# Substitutions in a minibinder against ribosomal protein uS8

The starting design is a 93-residue minibinder that lays two helices against uS8, a protein of the small ribosomal subunit, here from candidate-phyla bacteria. All structures and changes in binding described here come from computation, not experiment.

Target sequence: MMTNDIIGDMIARIRNSLRREVFYLELPSSNILEDIASILLKEGYLEKFETKGKHPKKILALHLKKDAIKGLERISKPSRRIYANLKNMPRVREGLGTAILSTSKGVLSDRMAKKEGVGGEVLFYLW

Starting binder: HLIIKLIIKLILIIIVTKIIKKKYRKKYRRGVKNIHQRVQKRMKYNQKNHPKKAKQKNKRLKKTEKRHIKRLKKNLKREKRREIKRNIIIIIR

This is the structural model for those sequences.
Amino acid sequence: MMTNDIIGDMIARIRNSLRREVFYLELPSSNILEDIASILLKEGYLEKFETKGKHPKKILALHLKKDAIKGLERISKPSRRIYANLKNMPRVREGLGTAILSTSKGVLSDRMAKKEGVGGEVLFYLW
Amino acid sequence: HLIIKLIIKLILIIIVTKIIKKKYRKKYRRGVKNIHQRVQKRMKYNQKNHPKKAKQKNKRLKKTEKRHIKRLKKNLKREKRREIKRNIIIIIR
Repeated sequence: MMTNDIIGDMIARIRNSLRREVFYLELPSSNILEDIASILLKEGYLEKFETKGKHPKKILALHLKKDAIKGLERISKPSRRIYANLKNMPRVREGLGTAILSTSKGVLSDRMAKKEGVGGEVLFYLW
Repeated sequence: HLIIKLIIKLILIIIVTKIIKKKYRKKYRRGVKNIHQRVQKRMKYNQKNHPKKAKQKNKRLKKTEKRHIKRLKKNLKREKRREIKRNIIIIIR
């Protein structure tokens, strides 16, 4: 809500949780963060996620899968947007990582974006 | 009196080292499981979406899996040694 870079804030909070070996965290919810969480669950980085309350005080709770996430890298920033199309779709960690993109069809992983035939803004990598 | 204090510190070092080694054994086991599960999911995707190329892609994925497990082992060994060293310094002081 008060953060201009909610994706960067989410990444920082996940890093802190992993460093502390705490596999649960809460952050202010938004549509984009919920979409990202859905992809992280589908890709096997979360055990589950849930939402609590309602707008504008909705909370997104993430249950991280132990030893699944090894790193995260913020790519597109508010000051410098980074985009990819089908021809230059990123390959993260030899294919075992995941790129999260914002596309015309919503928030998608690199594999989902390739399957849907769309490119978009590369939000971040994780592996 | 001084000998007793030294013996207590040695016992603590042994106990803490054993606990840390067990912790990292679990981390390795979980990490290998996670890598394997991810590779299996990718191989299933290749078979479904790229059936003509799946054999070649999956062969490369298995090689990639071995490299990632090797990196995991190397990284965890380094972290384990660091944690043991930190705890020994604390106990001796």

Helix 1 makes most of the contact. Its K23, K27 and R30 form salt bridges with the target's acidic loop residues E21 and D67, while its R38 and R42 reach toward the target's E43 and the loop around L96. Helix 2 meets that same loop through T64, R67 and H68. Each trial modifies the baseline, the best design so far.

## Trial 1: K41M

The binder's K41 hydrogen-bonds to the backbone of target K42. With methionine there, predicted binding is about the same. M41 rests against target E43, perhaps making up for the lost bond. The substitution is not kept.

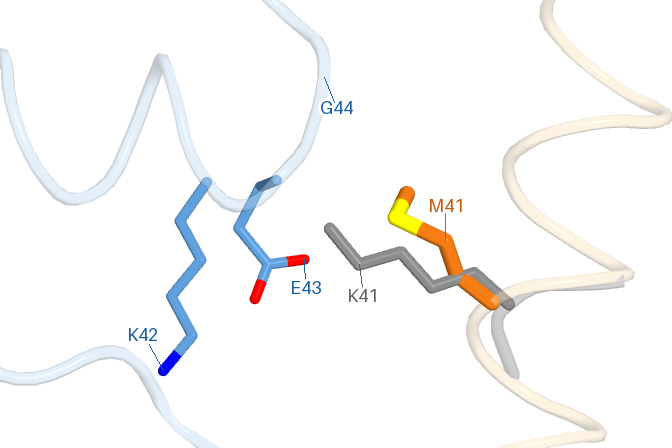
K41M beside target K42, E43 and G44, with the old side chain gray, the new one orange and target residues blue. In every panel, a dashed line is a polar contact in that particular model; some don't hold up in repeat predictions, and the text doesn't count them.

## Trial 2: N34H + R42Y + R71D

In the binder, N34 hydrogen-bonds to the backbone of target K66 and D67, R42 pairs with target E43, and R71 grazes target E94. The modelled interaction gets much weaker. H34 keeps the K66 bond, Y42 hydrogen-bonds to E43, and D71 makes no lasting contact. Removing positive charge near target glutamates may hurt, though the substitutions cannot be separated.

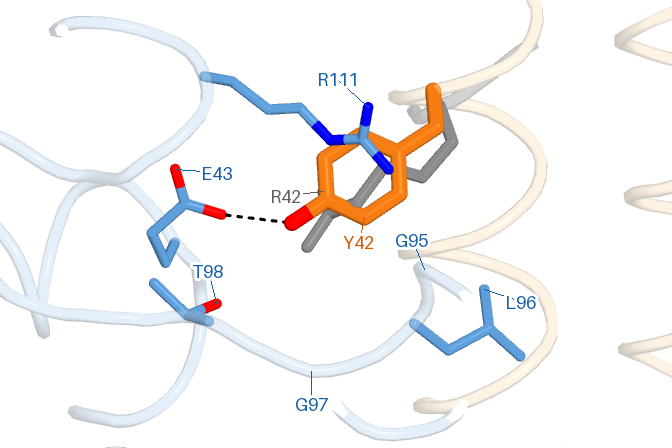
R42Y with target E43, G95 to T98, and R111.

## Trial 3: K27H + I35E + T64N

The binder's K27 bridges target E21 and D67, I35 has no regular partner, and T64 lies against target E94 and L96. Predicted binding is weaker, and the binder sits differently. E35 now pairs with target R81, N64 bonds to the backbone of target S79, and H27 only brushes target S104. Losing the lysine's salt bridges may help unseat the original pose.

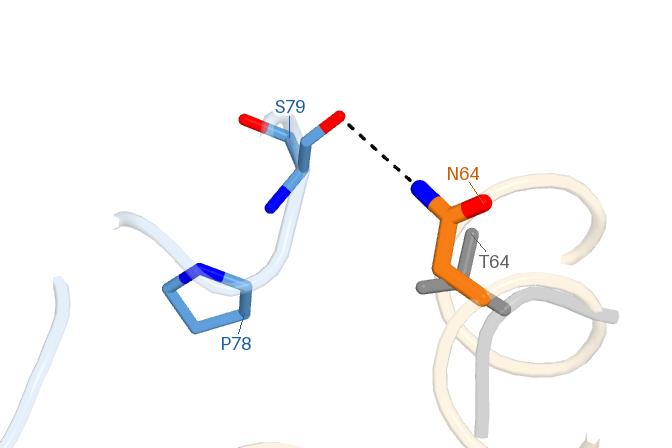
T64N near target P78 and S79, with the old binder laid onto the new pose.

## Trial 4: R38W + R42M + T64K

The binder's R38 lies against target Y45 and L96 and bonds to the backbone of A68 and L96. Its R42 pairs with target E43, and its T64 touches the L96 loop. This combination makes predicted binding far weaker, and the binder cannot be placed reliably. There are no new contacts to interpret, but losing both central arginines is a plausible cause.

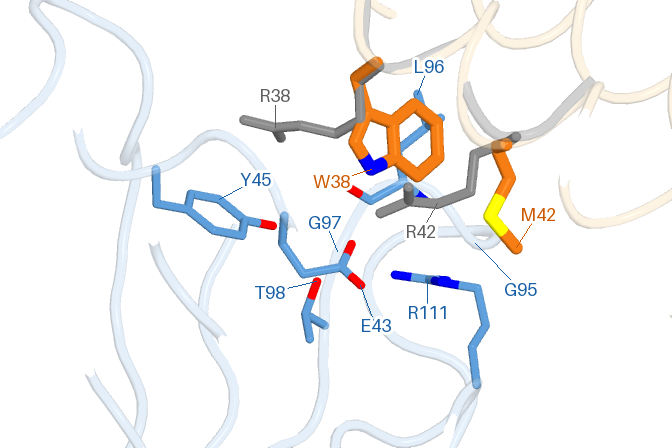
R38W and R42M laid onto the earlier design's pose, near target E43, Y45, L96 and R111.

## Trial 5: K41M + Y45D + T64I

The binder's K41 bonds to the backbone of target K42, its Y45 skims target R111 and K115, and its T64 touches target E94 and L96. The modelled interaction gets stronger, and all three substitutions enter the baseline.

D45 forms a salt bridge with target R111, I64 offers a more hydrophobic surface to E94 and L96, and M41 again rests on E43. Since K41M alone changes little, the gain probably comes from one or both of the others.

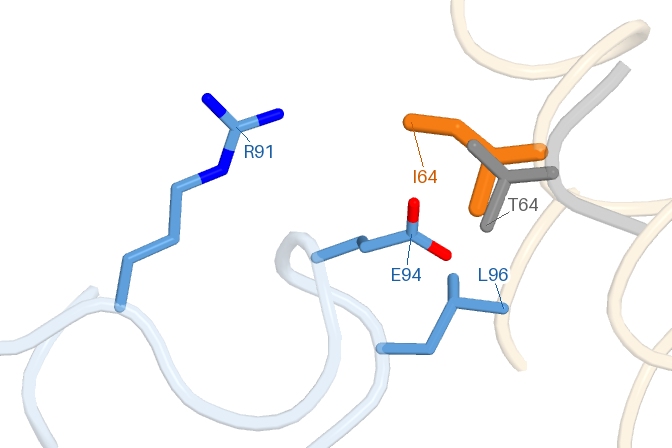
T64I beside target R91, E94 and L96.

## Trial 6: I64H + R71H + L72N

On helix 2, I64 covers target E94 and L96, R71 now pairs with E94, and L72 grazes target K70. Predicted binding comes out weaker. H64 hydrogen-bonds to E94 but leaves L96, H71 loses the salt bridge, and N72 stays marginal. The binder's V39 also loses L96, so poorer burial of that leucine may contribute.

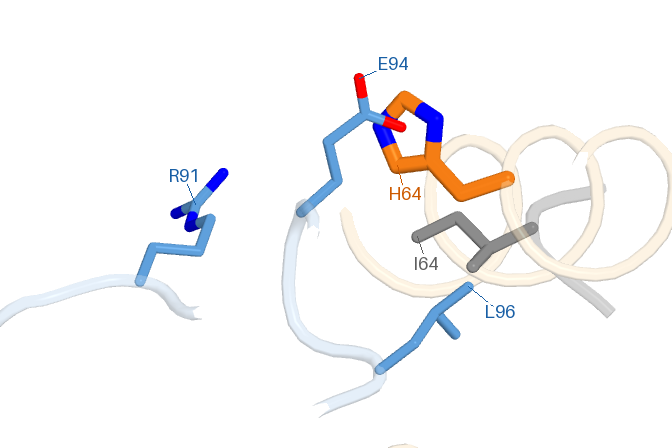
I64H beside target R91, E94 and L96.

## Trial 7: L61I + R71K + L72D

The binder's L61 and L72 lie at the fringe, near target L96 and K70 respectively, and its R71 pairs with target E94. The modelled interaction is essentially unchanged, so the baseline stays. I61 and K71 find no regular partner, while D72 pairs with K70. Either one salt bridge replaces the other, or neither matters much.

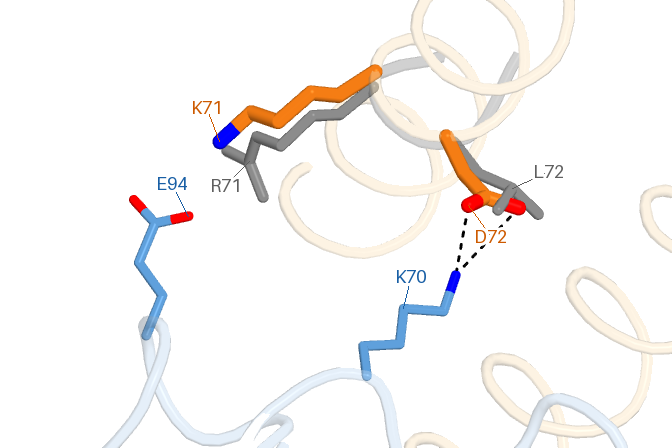
L72D and R71K with target K70 and E94.

## Trial 8: H68Q

The binder's H68 lies against target R93 and L96 and hydrogen-bonds to E94. Glutamine makes predicted binding weaker. Q68 retains only the L96 contact. Histidine probably suits this loop because its ring combines a flat packing surface with a well-placed hydrogen-bonding nitrogen.

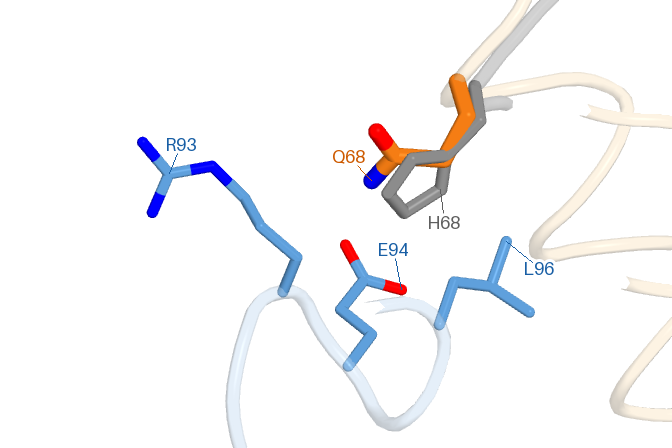
H68Q against target R93, E94 and L96.

## Trial 9: Q56K

Q56, on the binder's helix 2, has no regular contact with the target. Predicted binding hardly moves, and the substitution is dropped. K56 finds no partner either, so the added charge is probably too distant to matter.

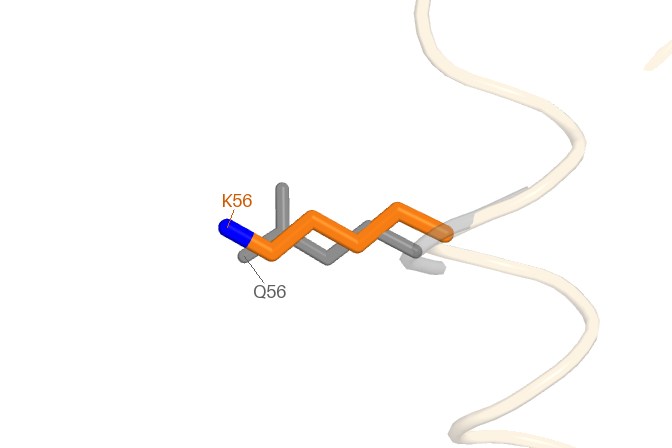
Q56K, with no target residue close enough to be drawn.

## Trial 10: M41L

The binder's M41 rests against target E43. Leucine leaves the modelled interaction about as strong as before. L41 leans on target R111 instead, suggesting that this position tolerates different side chains. Methionine stays.

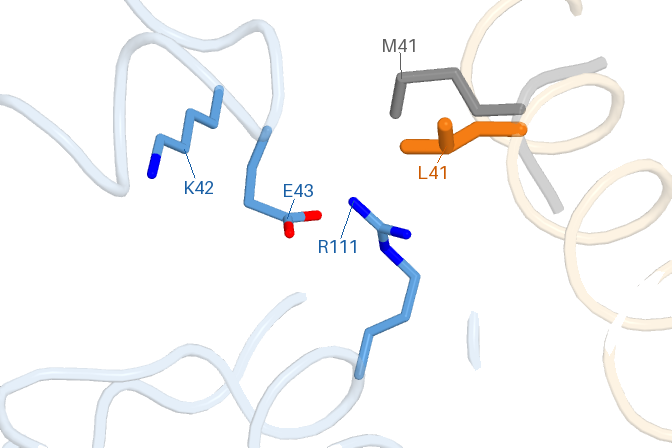
M41L with target K42, E43 and R111.

## Trial 11: R38F

In the baseline, the binder's R38 lies against target Y45 and hydrogen-bonds to the backbone of target A68. Predicted binding becomes much weaker. F38 touches target G44 and Y45 but cannot donate a side-chain hydrogen bond, and the binder's K27 loses target D67. Packing alone seems a poor replacement for arginine's charge and polar reach.

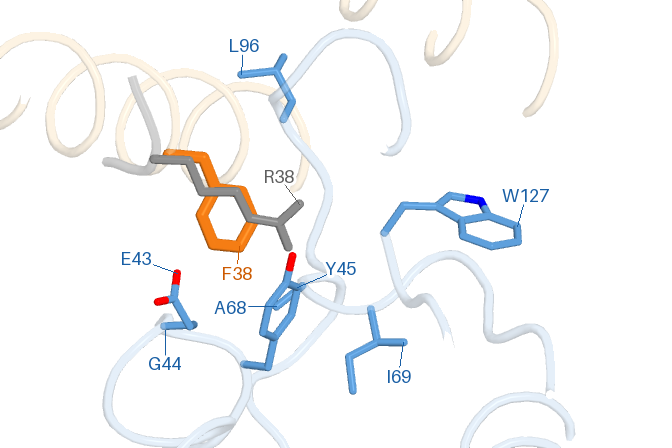
R38F among target E43, G44, Y45, A68 and L96.

## Trial 12: K27N + I35R + R38Q

The binder's K27 pairs with target D67, I35 brushes target L96, and R38 contacts target Y45 and A68. The modelled interaction is far weaker, with no dependable placement of the binder. The cause cannot be isolated, although the result fits the other losses seen when K27 or R38 is replaced.

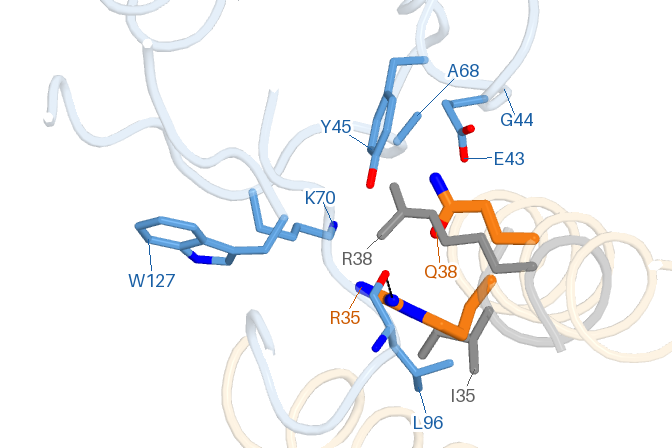
R38Q and I35R near target E43, Y45, A68 and L96.

## Trial 13: N34F

The binder's N34 hydrogen-bonds to the backbone of target K66 and D67 and touches A68. Predicted binding is stronger, and F34 joins the baseline.

The ring gives up those bonds and settles against target Y45 and A68, probably burying more nonpolar surface. Nearby, the binder's R38 takes over the salt bridge to target E43 from R42 and gains bonds to the backbone of E43 and L96. Part of the benefit may therefore come from repositioning a neighbor.

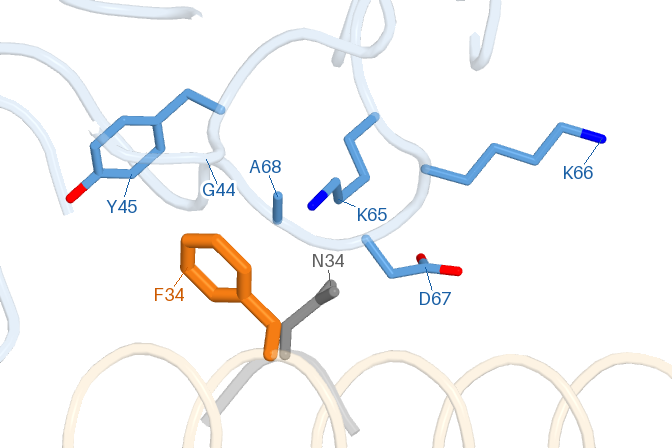
N34F with target G44, Y45 and K65 to A68.

## Trial 14: R42K

The binder's R42 now bonds to the backbone of target G95 and G97, pairs with D110 and lies against R111. Lysine makes little difference to predicted binding, and arginine stays. K42 in the binder keeps only the contacts with G95. A long cationic side chain reaching that backbone may be enough, or less repulsion from R111 may offset the losses.

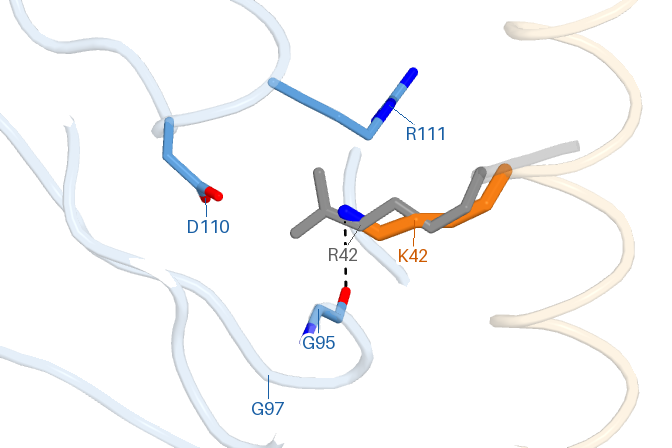
R42K with target G95, G97, D110 and R111.

## Trial 15: D45Q

The binder's D45 forms a salt bridge with target R111. With glutamine, the modelled interaction gets much weaker. Q45 still hydrogen-bonds to R111 but is neutral, and farther along the helix the binder's K23 and K27 lose target E21. This single substitution suggests that the negative charge matters, perhaps helping hold the whole helix in position.

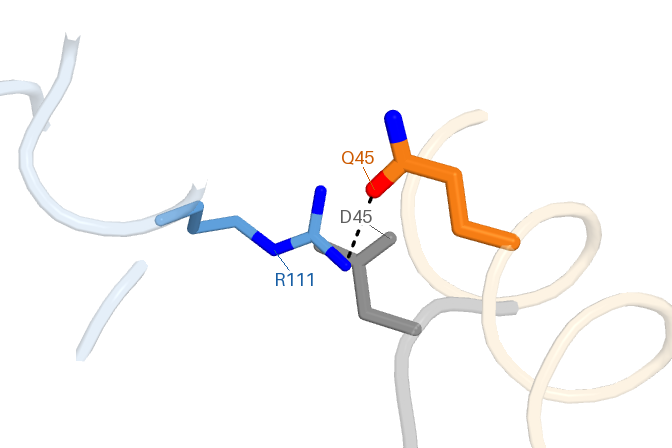
D45Q facing target R111.

## Trial 16: K23M + Q37R + D45A

The binder's K23 pairs with target E21, Q37 grazes target K65, and D45 pairs with target R111. Predicted binding is far weaker. M23 loses its partner, A45 merely touches R111, and R37 brings a positive charge close to K65. Each substitution looks electrostatically unfavorable, though their shares are unknown.

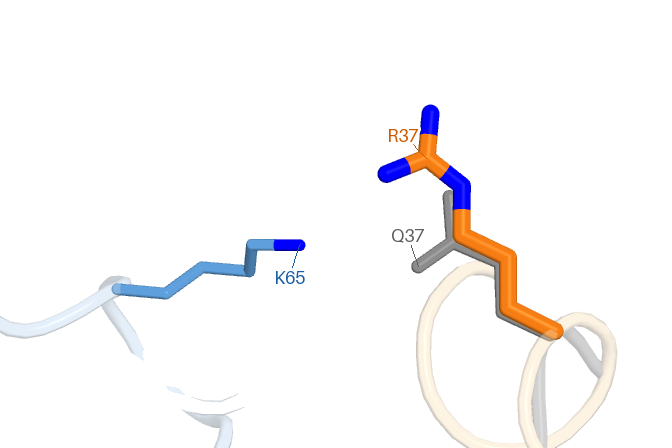
Q37R beside target K65.

## Trial 17: I35Y + Q37V + H68V

The binder's I35 and Q37 lightly touch target L96 and K65 respectively, while H68 engages target R93, E94 and L96. Together, these substitutions leave the modelled interaction much weaker. Y35 and V68 both meet L96, but V37 has no partner and the histidine's contacts with R93 and E94 disappear. That loss echoes H68Q, although it may not explain the whole drop.

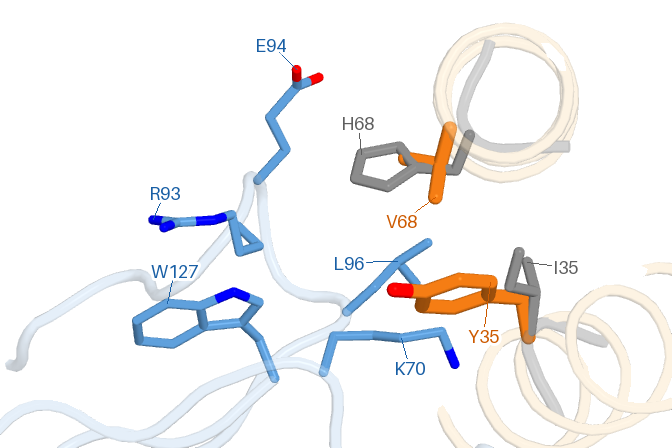
H68V and I35Y with target K70, R93, E94, L96 and W127.

## Trial 18: K23I + D45Y + H68Y

The binder's K23 and D45 pair with target E21 and R111 respectively, and H68 hydrogen-bonds to target E94. Much weaker predicted binding follows. I23 has no partner, the binder's Y45 lies against R111 without a charge, and Y68 touches only L96. Nonpolar contact apparently fails to repay the lost polar interactions.

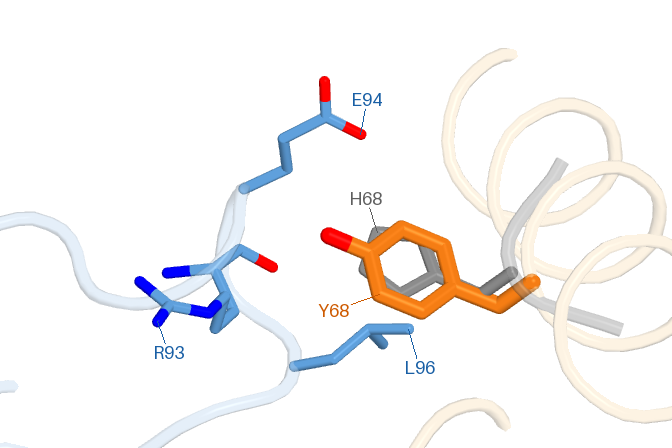
H68Y against target R93, E94 and L96.

## The final design

The best design is the one from trial 13, carrying N34F + K41M + Y45D + T64I. Its predicted binding is far stronger than the starting design's, and its interface is modelled with confidence.

Final binder: HLIIKLIIKLILIIIVTKIIKKKYRKKYRRGVKFIHQRVQMRMKDNQKNHPKKAKQKNKRLKKIEKRHIKRLKKNLKREKRREIKRNIIIIIR

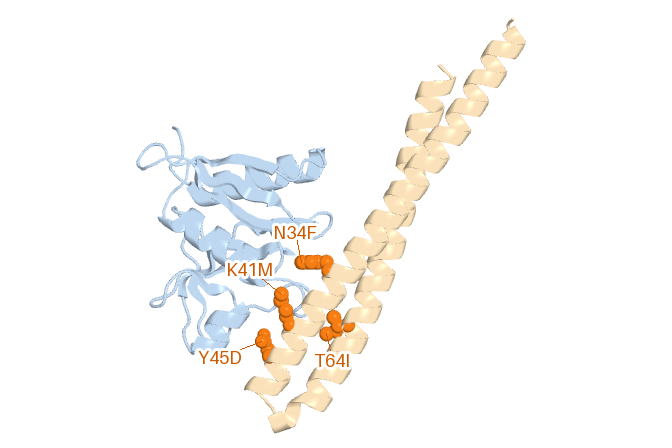
The final complex, with the target pale blue, the binder pale orange and the side chains that differ from the start as orange spheres.

## What this target wants from a binder

On helix 1, the predictions favor arginine at 38, reaching target E43 and the backbone around L96, and aspartate at 45, facing target R111. Phenylalanine is favored at 34, against target Y45 and A68. Position 42 accepts arginine or lysine beside target G95, and 41 is permissive. The binder's K23, K27 and R30 complement target E21 and D67, though none is tested alone.

On helix 2, the predictions favor histidine at 68, contacting target R93, E94 and L96. Isoleucine at 64 appears to suit L96, but its contribution is not isolated. The binder's R67 pairs with E94 and is untested, while positions 56, 61, 71 and 72 tolerate at least some change.

The predictions argue against neutralizing the binder's D45, replacing its R38 or H68, and probably against placing positive charge beside target K65. Hydrophobic side chains look most useful where they meet nonpolar target surface while preserving the charge pairs around it.